An aspartate, set between a valine and an isoleucine just past a proline-glycine pair, marks this site on the fatty acid-binding protein Fh15-like from Ptychodera flava. Other loops and a short stretch of helix complete the surface. The binder is an antibody Fv. All structures and binding effects described here are computed, and none has been measured.

The target sequence, which may be one domain of the protein: MAFVGKWNFDREENMKEFLVAAGAPASAASSIGRTRGSVEYSQAGNSCTIKTVSSEGTLERTFQFGKPFEMEIPGYGKKSMVVASNEGGKLVFRGSGADKITETREVQGDTMVVTLTKPGVDIAGKCFFSIETSRRRK

The starting design: VH: EVQLQQSGAELVKPGASVKLSCTSSGFTFDNYYMQWVKQRPEEGLEWIGRILYGINYIKYDPKFQGKATITVDTSSNTAYLQLNSLTSEDTALYYCTRLEFKFGSEYDYWGQGTLVTVSA VL: DIQMTQSPASLSASVGETVTITCRASGNEDSAVSWFQQKQGKSPQLLVYSTDDLADGVPSRFSGSGSGTQYSLKINSLQPEDFGTYYCQHFWNSPFTFGGGTKLEIK

Folding the sequences together gives this model.
């Protein structure tokens, strides 16, 4: 899957603005920069593992497509139940229950774009990552 | 205990402007939108626009561009709707409404409405 | 900009009946709808948000559904307090346009 490998933070657009517009406390929204680091994807069958390394330390989560799991949206200030799916080559995390925040990840060449959206919010938050040049080395 | 209190009814002449107010009290959540909705007699609801509290992020329905201006005074928790160049078409009940995205849920609060009557 | 076509414009029903009100969104596939109730002489109140989530305090006899361009509010086992006017609202991006309303009257 195109996401497998290691990705380094490049930049963001409107991420703090999205979180505030979506109802995050301002203090939680202003902490988003602490997720600036690397993200590594690995997959085994129907299970995917995402490892995030930042100044806050290392966070690793494993999920199965189609099966609900808890996910923390960075800077939102709470955990949400989500279901992950592969939709036309995009990795989509849809919030179940009242949150309704959707996170979409898409690979565009050497860039991974993460987009956050919510019904009734006119701002989309975006985060851009670059593939680490050594991902094919073992 | 929570409430949105709107300013009193207005009787105004065509061509004038009017500024309506909506004051919030009793709320504890800080991230919210203040919105304005028009309702003419015997007609439905029309969304005018909204402002995200605390930042200058304002959206209007295109039909109200130039007609309406939404502002807030954060020190008094008051939102305003200014209507310009009034005509008989502007005679309506105007609601302020507060939208909060809170704890993953939506909360919606409405003022009592302000009647604006445009009469020669 | 999205227009919401709401039907029917008026509806007569008896207490205990089940009714359905519909809204059709113009021209796109990414939409979410809110539903409001307005009793005569009162401000509107939110019933349903994000198409199918009940607002706090709303009885479970109300339900919302839909996707794409077609959305519905269903009221099971009508009660005397359910009579009034109902509005759908486009609730994906601005402008957050309302439907024309449905007046629900007692038969």
């Amino acid at each position: 899957m195109a996401f497998v490998g290691k990705w380094n933070f490049d930049r963001e657009e409107n991420m703090k603005e999205f979180l505030v517009a979506a109802g995050a406390p301002a203090s939680a929204a202003s902490s988003i920069g602490r997720t600036r680091g690397s993200v590594e994807y690995s997959q085994a069958g129907n299970s995917c593992t995402i490892k995030t390394v930042s100044s806050e330390g290392t966070l690793e989560r494993t999920f199965q497509f189609g099966k609900p799991f808890e996910m923390e949206i960075p800077g939102y200030g709470k955990k949400s139940m989500v279901v992950a799916s592969n939709e036309g080559g995009k990795l989509v995390f849809r919030g179940s229950g009242a949150d309704k925040i959707t996170e979409t990840r898409e690979v565009q060449g050497d860039t991974m774009v993460v987009t956050l959206t919510k019904p009734g919010v006119d701002i989309a938050g975006k985060c851009f990552f670059s593939i680490e040049t050594s991902r094919r080395r073992k | 205990e929570v409430q949105l209190q709107q300013s009193g009814a207005e009787l105004v002449k065509p061509g004038a402007s009017v500024k309506l107010s909506c004051t919030s009290s009793g709320f504890t959540f800080d991230n919210y939108y203040m919105q304005w909705v028009k309702q003419r007699p015997e007609e439905g609801l029309e969304w005018i626009g909204r402002i995200l509290y605390g930042i200058n992020y304002i959206k209007y329905d295109p039909k109200f561009q130039g007609k309406a201006t939404i502002t807030v005074d954060t020190s008094s928790n008051t939102a305003y709707l200014q209507l310009n160049s009034l005509t008989s078409e502007d005679t309506a009940l105007y609601y302020c409404t507060r939208l909060e995205f809170k704890f993953g849920s939506e909360y919606d609060y409405w003022g009592q409405g302000t009647l604006v009557t445009v009469s020669a | 900009d999205i227009q919401m076509t709401q039907s029917p414009a008026s509806l007569s029903a008896s207490v205990g009946e089940t009714v359905t009100i519909t809204c059709r969104a113009s021209g796109n596939e990414d939409s979410a709808v809110s539903w409001f109730q307005q009793k005569q002489g009162k401000s509107p109140q939110l019933l349903v948000y994000s198409t199918d989530d009940l607002a706090d305090g709303v009885p479970s006899r109300f339900s919302g559904s839909g996707s794409g361009t077609q959305y519905s509010l269903k009221i099971n086992s009508l009660q005397p307090e359910d009579f009034g006017t109902y509005y759908c609202q486009h609730f994906w991006n601005s402008p957050f346009t309302f439907g024309g309303g449905t007046k629900l009257e007692i038969k």

Heavy-chain residues carry the prefix H:, light-chain residues L:, and target residues none. Numbering runs sequentially along each chain rather than by an antibody scheme.

At the start, that aspartate, Asp122, forms a salt bridge with H:Arg50 and hydrogen bonds with L:Ser94. Nearby, H:Phe101, L:Phe91, L:Trp92 and L:Phe96 gather around the target loop from Lys118 to Val121. H:Tyr33 and H:Leu52 meet the helix at Ala21, while L:Asp52 and L:Asp53 pair with Lys100. Each candidate is built on the working design, the best so far, and compared with it.

What happens with H:Tyr53Ile in CDR-H2 and H:Phe103Pro in CDR-H3? Predicted binding is improved. H:Phe103 makes a backbone hydrogen bond to Lys78, whereas the proline rests against Tyr76 and Lys78, and the neighboring H:Gly104 gains a backbone hydrogen bond to Asp99. Proline restricts the backbone and may hold the loop in a suitable shape. Neither residue at H:53 keeps a steady contact, though its contribution cannot be excluded. Both changes enter the working design.

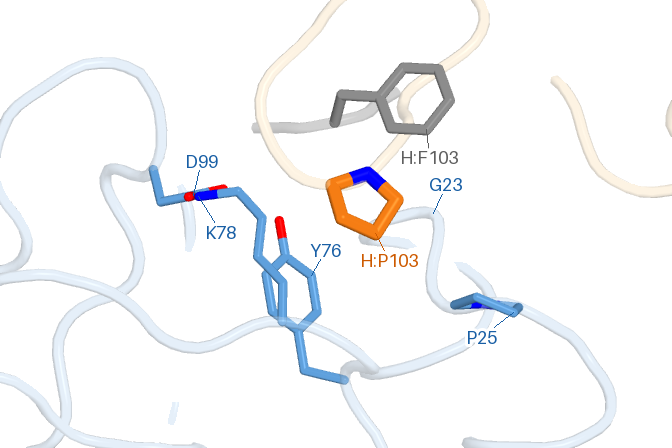
H:Phe103Pro near Pro25, Tyr76, Lys78 and Asp99, with the old side chain gray, the new one orange and target residues blue. These views use one predicted model apiece and draw its polar contacts as dashes; the description keeps to bonds found in a majority of the models.

How does the design respond to H:Lys102Pro in CDR-H3 and L:Trp92Tyr in CDR-L3? The result is a large predicted loss, with no reliable placement on the target. Beforehand, H:Lys102 only grazes Gly23 and Tyr76, while L:Trp92 lies against Pro119 and shares a backbone hydrogen bond with Gly120. Consecutive prolines might distort CDR-H3, but there are no trustworthy new contacts to test that idea. Both changes are dropped.

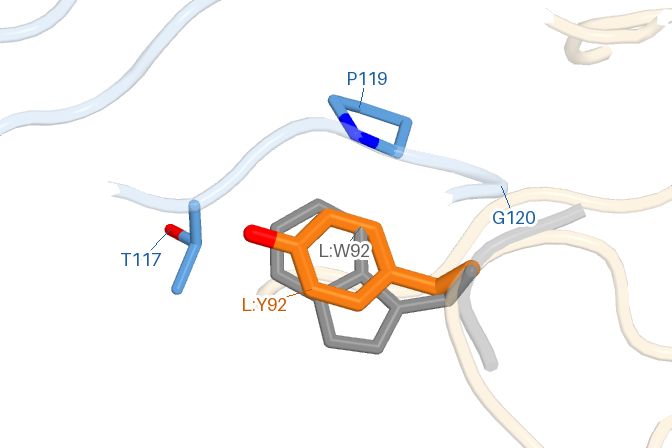
L:Trp92Tyr near Thr117, Pro119 and Gly120.

What comes of H:Tyr57His in CDR-H2 with L:Ser94Asn in CDR-L3? This candidate is predicted to bind much more weakly. The histidine keeps the tyrosine's contact with Ile123 but not with Asp122, and the asparagine merely brushes Asp122 where serine makes two hydrogen bonds. H:Tyr33 also loses its bond to Ala21. A looser hold on the aspartate plausibly outweighs a new salt bridge from L:Asp30 to Arg94, and the working design stays.

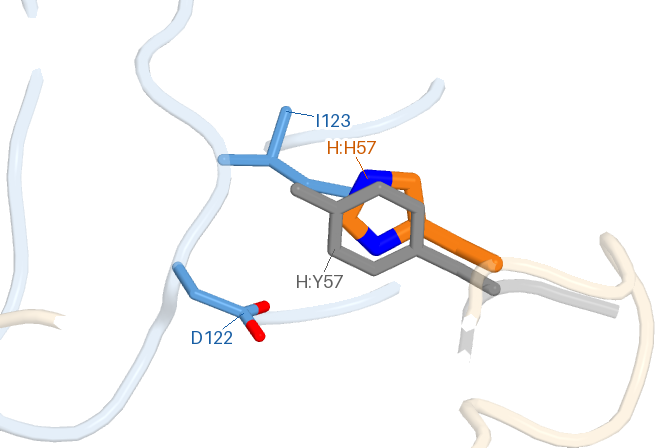
H:Tyr57His beside Asp122 and Ile123.

And if CDR-H1 receives H:Phe29Asn and H:Asn31Leu? Predicted binding is sharply reduced, and the complex can no longer be modelled with confidence. In the working design, H:Phe29 hardly reaches Gly23 and H:Asn31 leans on Val20. Leucine would seem a reasonable neighbor for valine, so these contacts do not explain the result. Neither change is kept.

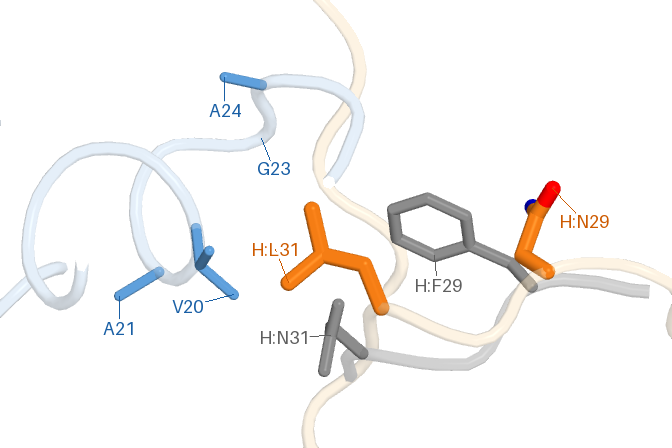
H:Asn31Leu and H:Phe29Asn near Val20, Ala21, Gly23 and Ala24.

Where does H:Phe29Ser in CDR-H1 lead when paired with L:Asp53Gln in CDR-L2? It leads to a predicted gain. The serine has no lasting target contact. The glutamine gives up the aspartate's salt bridge to Lys100 and lies along Gly97 as well as Ala98. L:Tyr49 now meets Ala98, L:Ser50 hydrogen bonds to its backbone, and L:Asp30 pairs with Arg94. A neutral side chain may settle more easily against this small-residue loop, although the two changes are not tested apart. Both are carried forward.

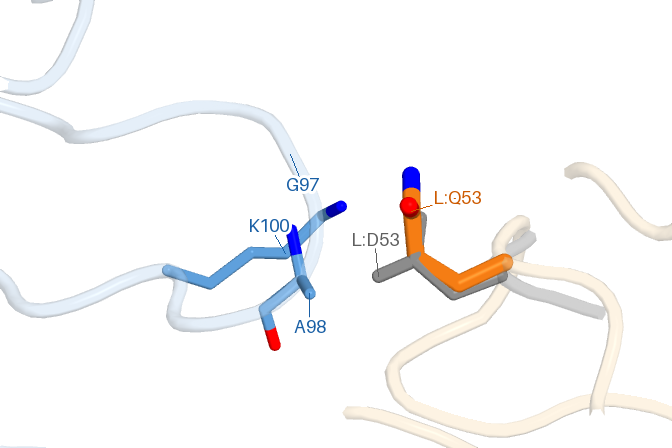
L:Asp53Gln near Gly97, Ala98 and Lys100.

What do H:Asp108Tyr in CDR-H3 and L:Trp92Lys in CDR-L3 do? The candidate is predicted to bind more tightly. Position H:108 has no stable target contact before or after. The lysine loses the tryptophan's packing on Pro119 but retains the backbone bond to Gly120, suggesting that the main chain matters more here than the ring. L:Phe91 loses its own bond to Gly120, while L:Asn93 gains one to the Val121 backbone and L:Ser50 one to the Gly97 backbone. The pair joins the working design.

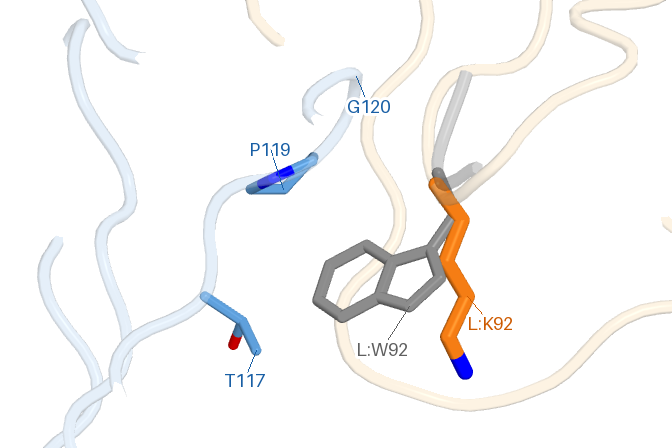
L:Trp92Lys near Thr117, Pro119 and Gly120.

How do H:Pro103Gly in CDR-H3 and L:Phe91Trp in CDR-L3 fare? This is expected to be a far weaker binder. Proline here contacts Pro25, Tyr76 and Lys78, but glycine only skims Lys78, and the bond from H:Gly104 to Asp99 disappears. The tryptophan still covers Pro119 and Gly120 and adds a backbone bond, though H:Phe101 loses Gly120. A more flexible CDR-H3 is one likely cost, and the candidate is set aside.

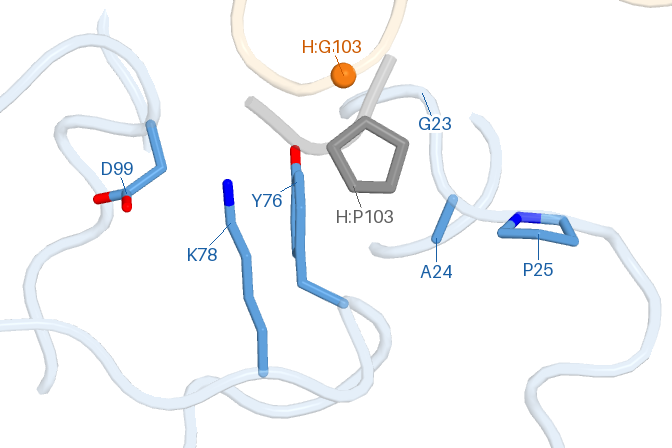
H:Pro103Gly near Pro25, Tyr76, Lys78 and Asp99.

What follows from H:Lys102Pro in CDR-H3 together with L:Gln53Glu in CDR-L2? Predicted binding falls steeply. The proline loses the lysine's faint contacts, and the glutamate leaves Gly97 and Ala98. The antibody shifts, moving H:Phe101 from Lys118, Gly120 and Val121 toward Ala21 and Gly23. Both candidates carrying this proline suffer large predicted losses, which suggests a backbone problem, though the new charge may contribute. The working design stands.

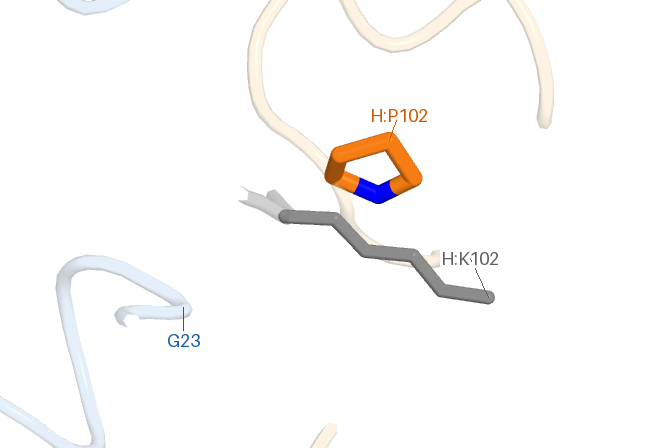
H:Lys102Pro near Gly23.

What is the effect of H:Pro103Ser in CDR-H3 with L:Ser50Thr in CDR-L2? Binding is predicted to be weaker. Serine at H:103 keeps none of the proline's steady contacts, and H:Gly104 again lets go of Asp99. Threonine at L:50 just rests on Lys100, losing the serine's hydrogen bonds to Gly97, Ala98 and Lys100. Its extra methyl group may prevent a close approach to the target backbone. Neither change is adopted.

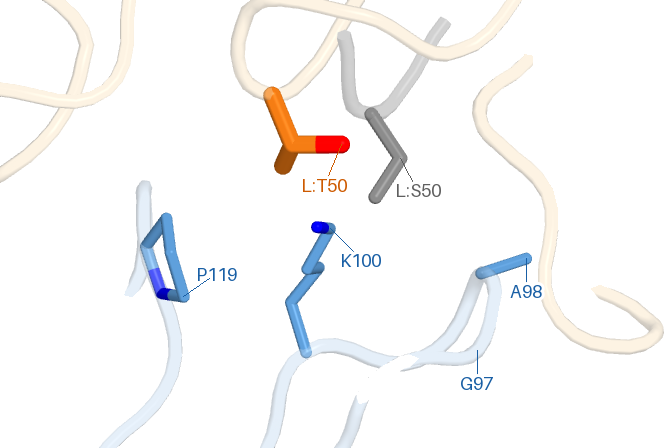
L:Ser50Thr near Gly97, Ala98, Lys100 and Pro119.

How about L:Tyr49Phe in the framework and L:Ser94Lys in CDR-L3? The pair gives a predicted loss. Phenylalanine contacts Ala98 just as tyrosine does. The lysine trades the serine's two hydrogen bonds to Asp122 for a salt bridge, while L:Asp52 and L:Ser50 lose their polar links to Lys100. Since H:Arg50 already pairs with Asp122, another positive charge may add little. The working design is retained.

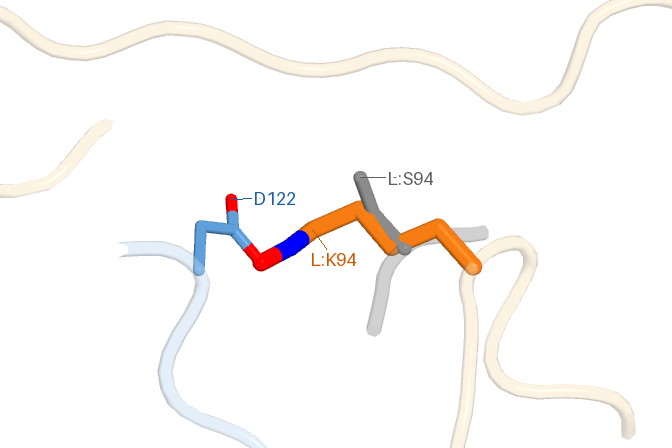
L:Ser94Lys beside Asp122.

What results from H:Tyr33Gly in CDR-H1 and L:Ser31Asp in CDR-L1? The candidate is expected to be a weaker binder. Removing the tyrosine removes its hydrogen bond to the Ala21 backbone, and H:Leu52 also parts from Ala21. Position L:31 stays marginal, exchanging a glancing contact with Pro119 for one with Lys100. Losing the grip on the helix seems the likelier cause, and both changes are discarded.

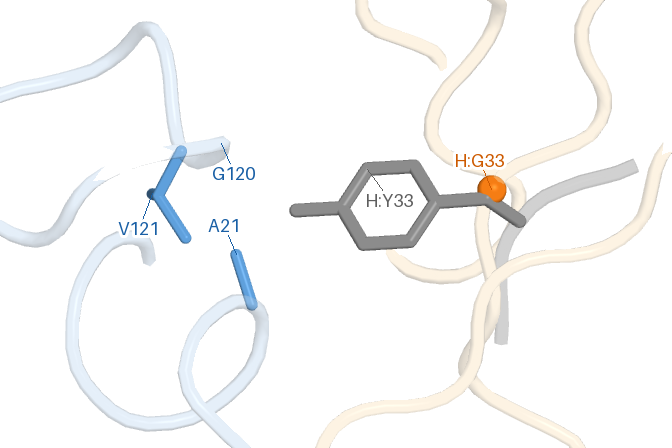
H:Tyr33Gly near Ala21, Gly120 and Val121.

What happens under H:Asn31Ile in CDR-H1 and H:Tyr57Phe in CDR-H2? Predicted binding is essentially unchanged. Isoleucine sits against Val20 as asparagine does, and phenylalanine keeps the contact with Ile123 while also reaching Asp122. Both positions appear to serve mainly for packing, so their polar groups may be dispensable. The working design remains as it is.

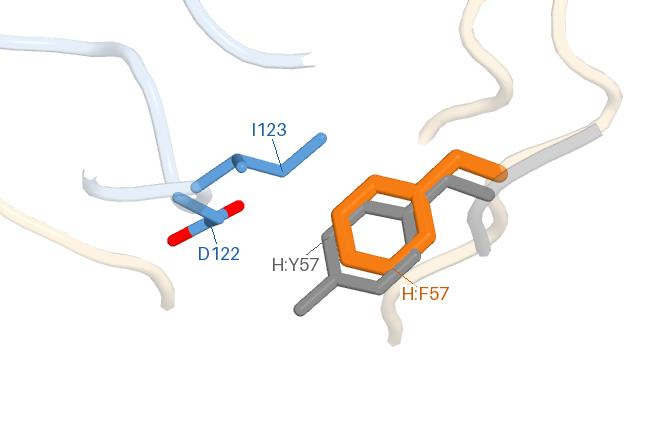
H:Tyr57Phe beside Asp122 and Ile123.

How does H:Pro103Ser in CDR-H3 behave alongside L:Phe96Tyr in CDR-L3? Predicted binding is greatly reduced. The tyrosine keeps the phenylalanine's contact with Gly120 and adds a hydrogen bond to Asp122. The serine, however, only grazes Gly23 and Lys78, while H:Gly104 loses Asp99 and H:Phe101 loses Gly120. The new bond apparently cannot offset a loosened CDR-H3, and the hydroxyl may itself crowd the site. This candidate goes no further.

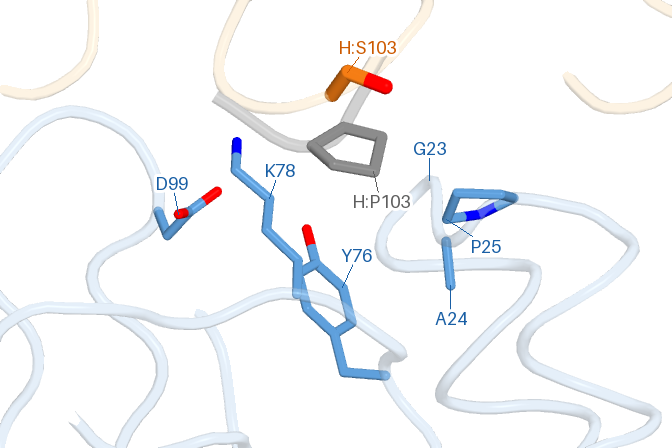
H:Pro103Ser near Gly23, Pro25, Tyr76, Lys78 and Asp99.

What do H:Pro103Phe in CDR-H3 and L:Ser94Phe in CDR-L3 bring? They bring a large predicted loss. The restored H:Phe103 contacts Ile73, Tyr76, Lys78 and Asp99 and regains its backbone bond to Lys78, yet H:Gly104 loses its bond to Asp99. At L:94, a nonpolar ring replaces the hydrogen bonds to Asp122, which now pairs with H:Lys59 instead of H:Arg50 and bonds to H:Tyr57. The added packing probably fails to repay these disturbed polar contacts. Both changes are left behind.

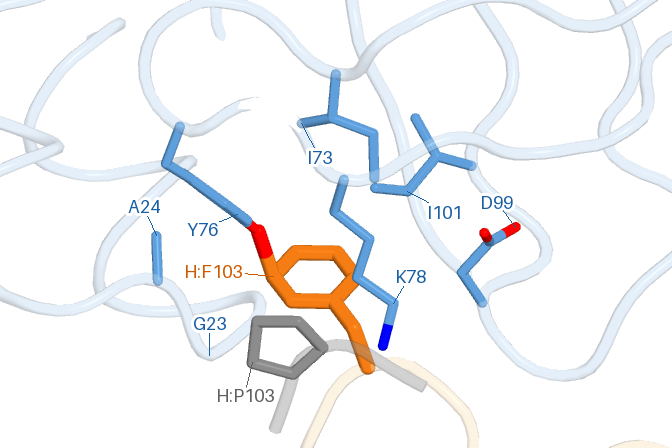
H:Pro103Phe near Ile73, Tyr76, Lys78 and Asp99.

Where do H:Arg50Glu in CDR-H2 and L:Ser94Gln in CDR-L3 take the design? It is predicted to bind far more weakly, and no dependable arrangement of the complex emerges. Both original residues engage Asp122, and the arginine also bonds to the Gly120 backbone. Glutamate would put a negative charge beside the aspartate, so repulsion is a reasonable inference, though the glutamine may share the blame. The working design holds.

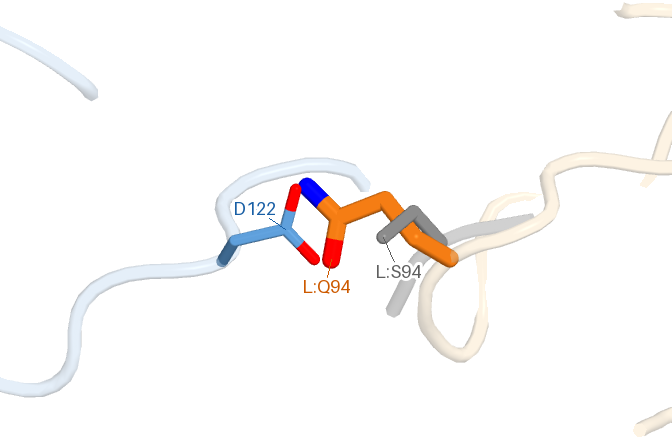
L:Ser94Gln beside Asp122, with the variant laid onto the earlier design's pose.

What comes of H:Gly104Glu in CDR-H3 and L:Phe91Met in CDR-L3? Predicted binding is reduced. The glutamate loses the glycine's backbone bond to Asp99 and scarcely reaches Ala98, perhaps because its bulk and charge fit poorly near an aspartate. Methionine keeps Gly120 and gains a backbone bond there, but loses Pro119. L:Ser50 also loses its bonds to Gly97 and Ala98. Neither change is taken up.

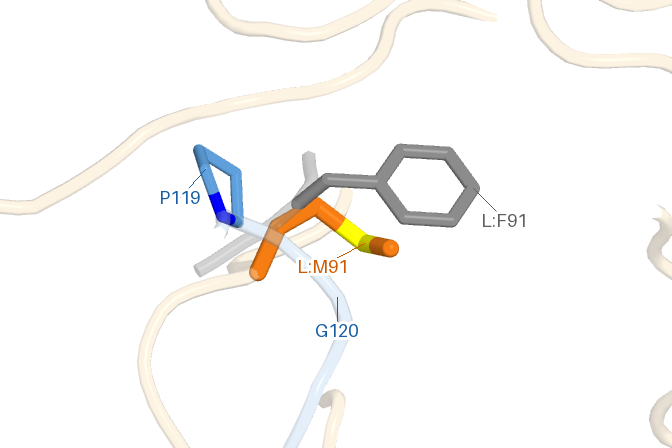
L:Phe91Met beside Pro119 and Gly120.

The best design overall carries H:Phe29Ser, H:Tyr53Ile, H:Phe103Pro, H:Asp108Tyr, L:Asp53Gln and L:Trp92Lys. It is predicted to bind much more tightly than the starting design, with a confidently modelled interface.

Its sequence: VH: EVQLQQSGAELVKPGASVKLSCTSSGFTSDNYYMQWVKQRPEEGLEWIGRILIGINYIKYDPKFQGKATITVDTSSNTAYLQLNSLTSEDTALYYCTRLEFKPGSEYYYWGQGTLVTVSA VL: DIQMTQSPASLSASVGETVTITCRASGNEDSAVSWFQQKQGKSPQLLVYSTDQLADGVPSRFSGSGSGTQYSLKINSLQPEDFGTYYCQHFKNSPFTFGGGTKLEIK

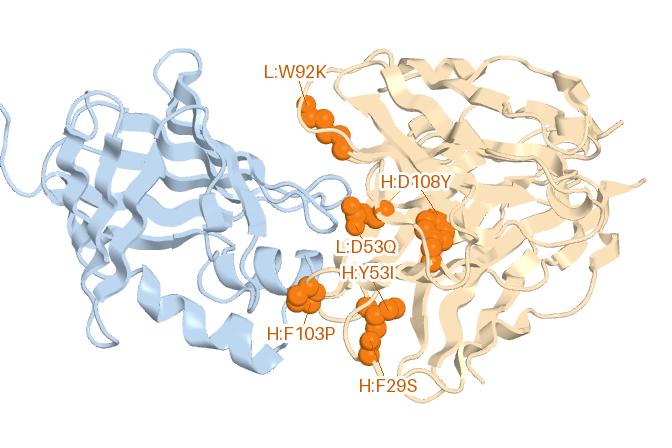
The whole final complex, with the target pale blue, the binder pale orange and side chains that differ from the start as orange spheres.

Because every change comes paired with another, preferences at single positions remain inferences. Around Asp122, the predictions favor a positive H:Arg50 and a small, hydrogen-bonding L:Ser94, with a six-membered aromatic ring at H:57 against Ile123. Along Lys118 to Val121, they favor phenylalanines at H:101, L:91 and L:96, plus a backbone bond from L:92, which need not be aromatic. H:Pro103 and H:Gly104 suit the surface formed by Tyr76, Lys78 and Asp99. Small L:Ser50 and neutral L:Gln53 suit Gly97 and Ala98, while L:Asp52 balances Lys100 and H:Tyr33 holds the helix at Ala21.

The predictions argue against an acid at H:50 or H:104, larger residues at L:50 or L:94, proline at H:102, glycine at H:33, and replacing H:Pro103. Above all, they favor preserving the close hydrogen bonds to the target's loops over adding bulk or charge at their expense.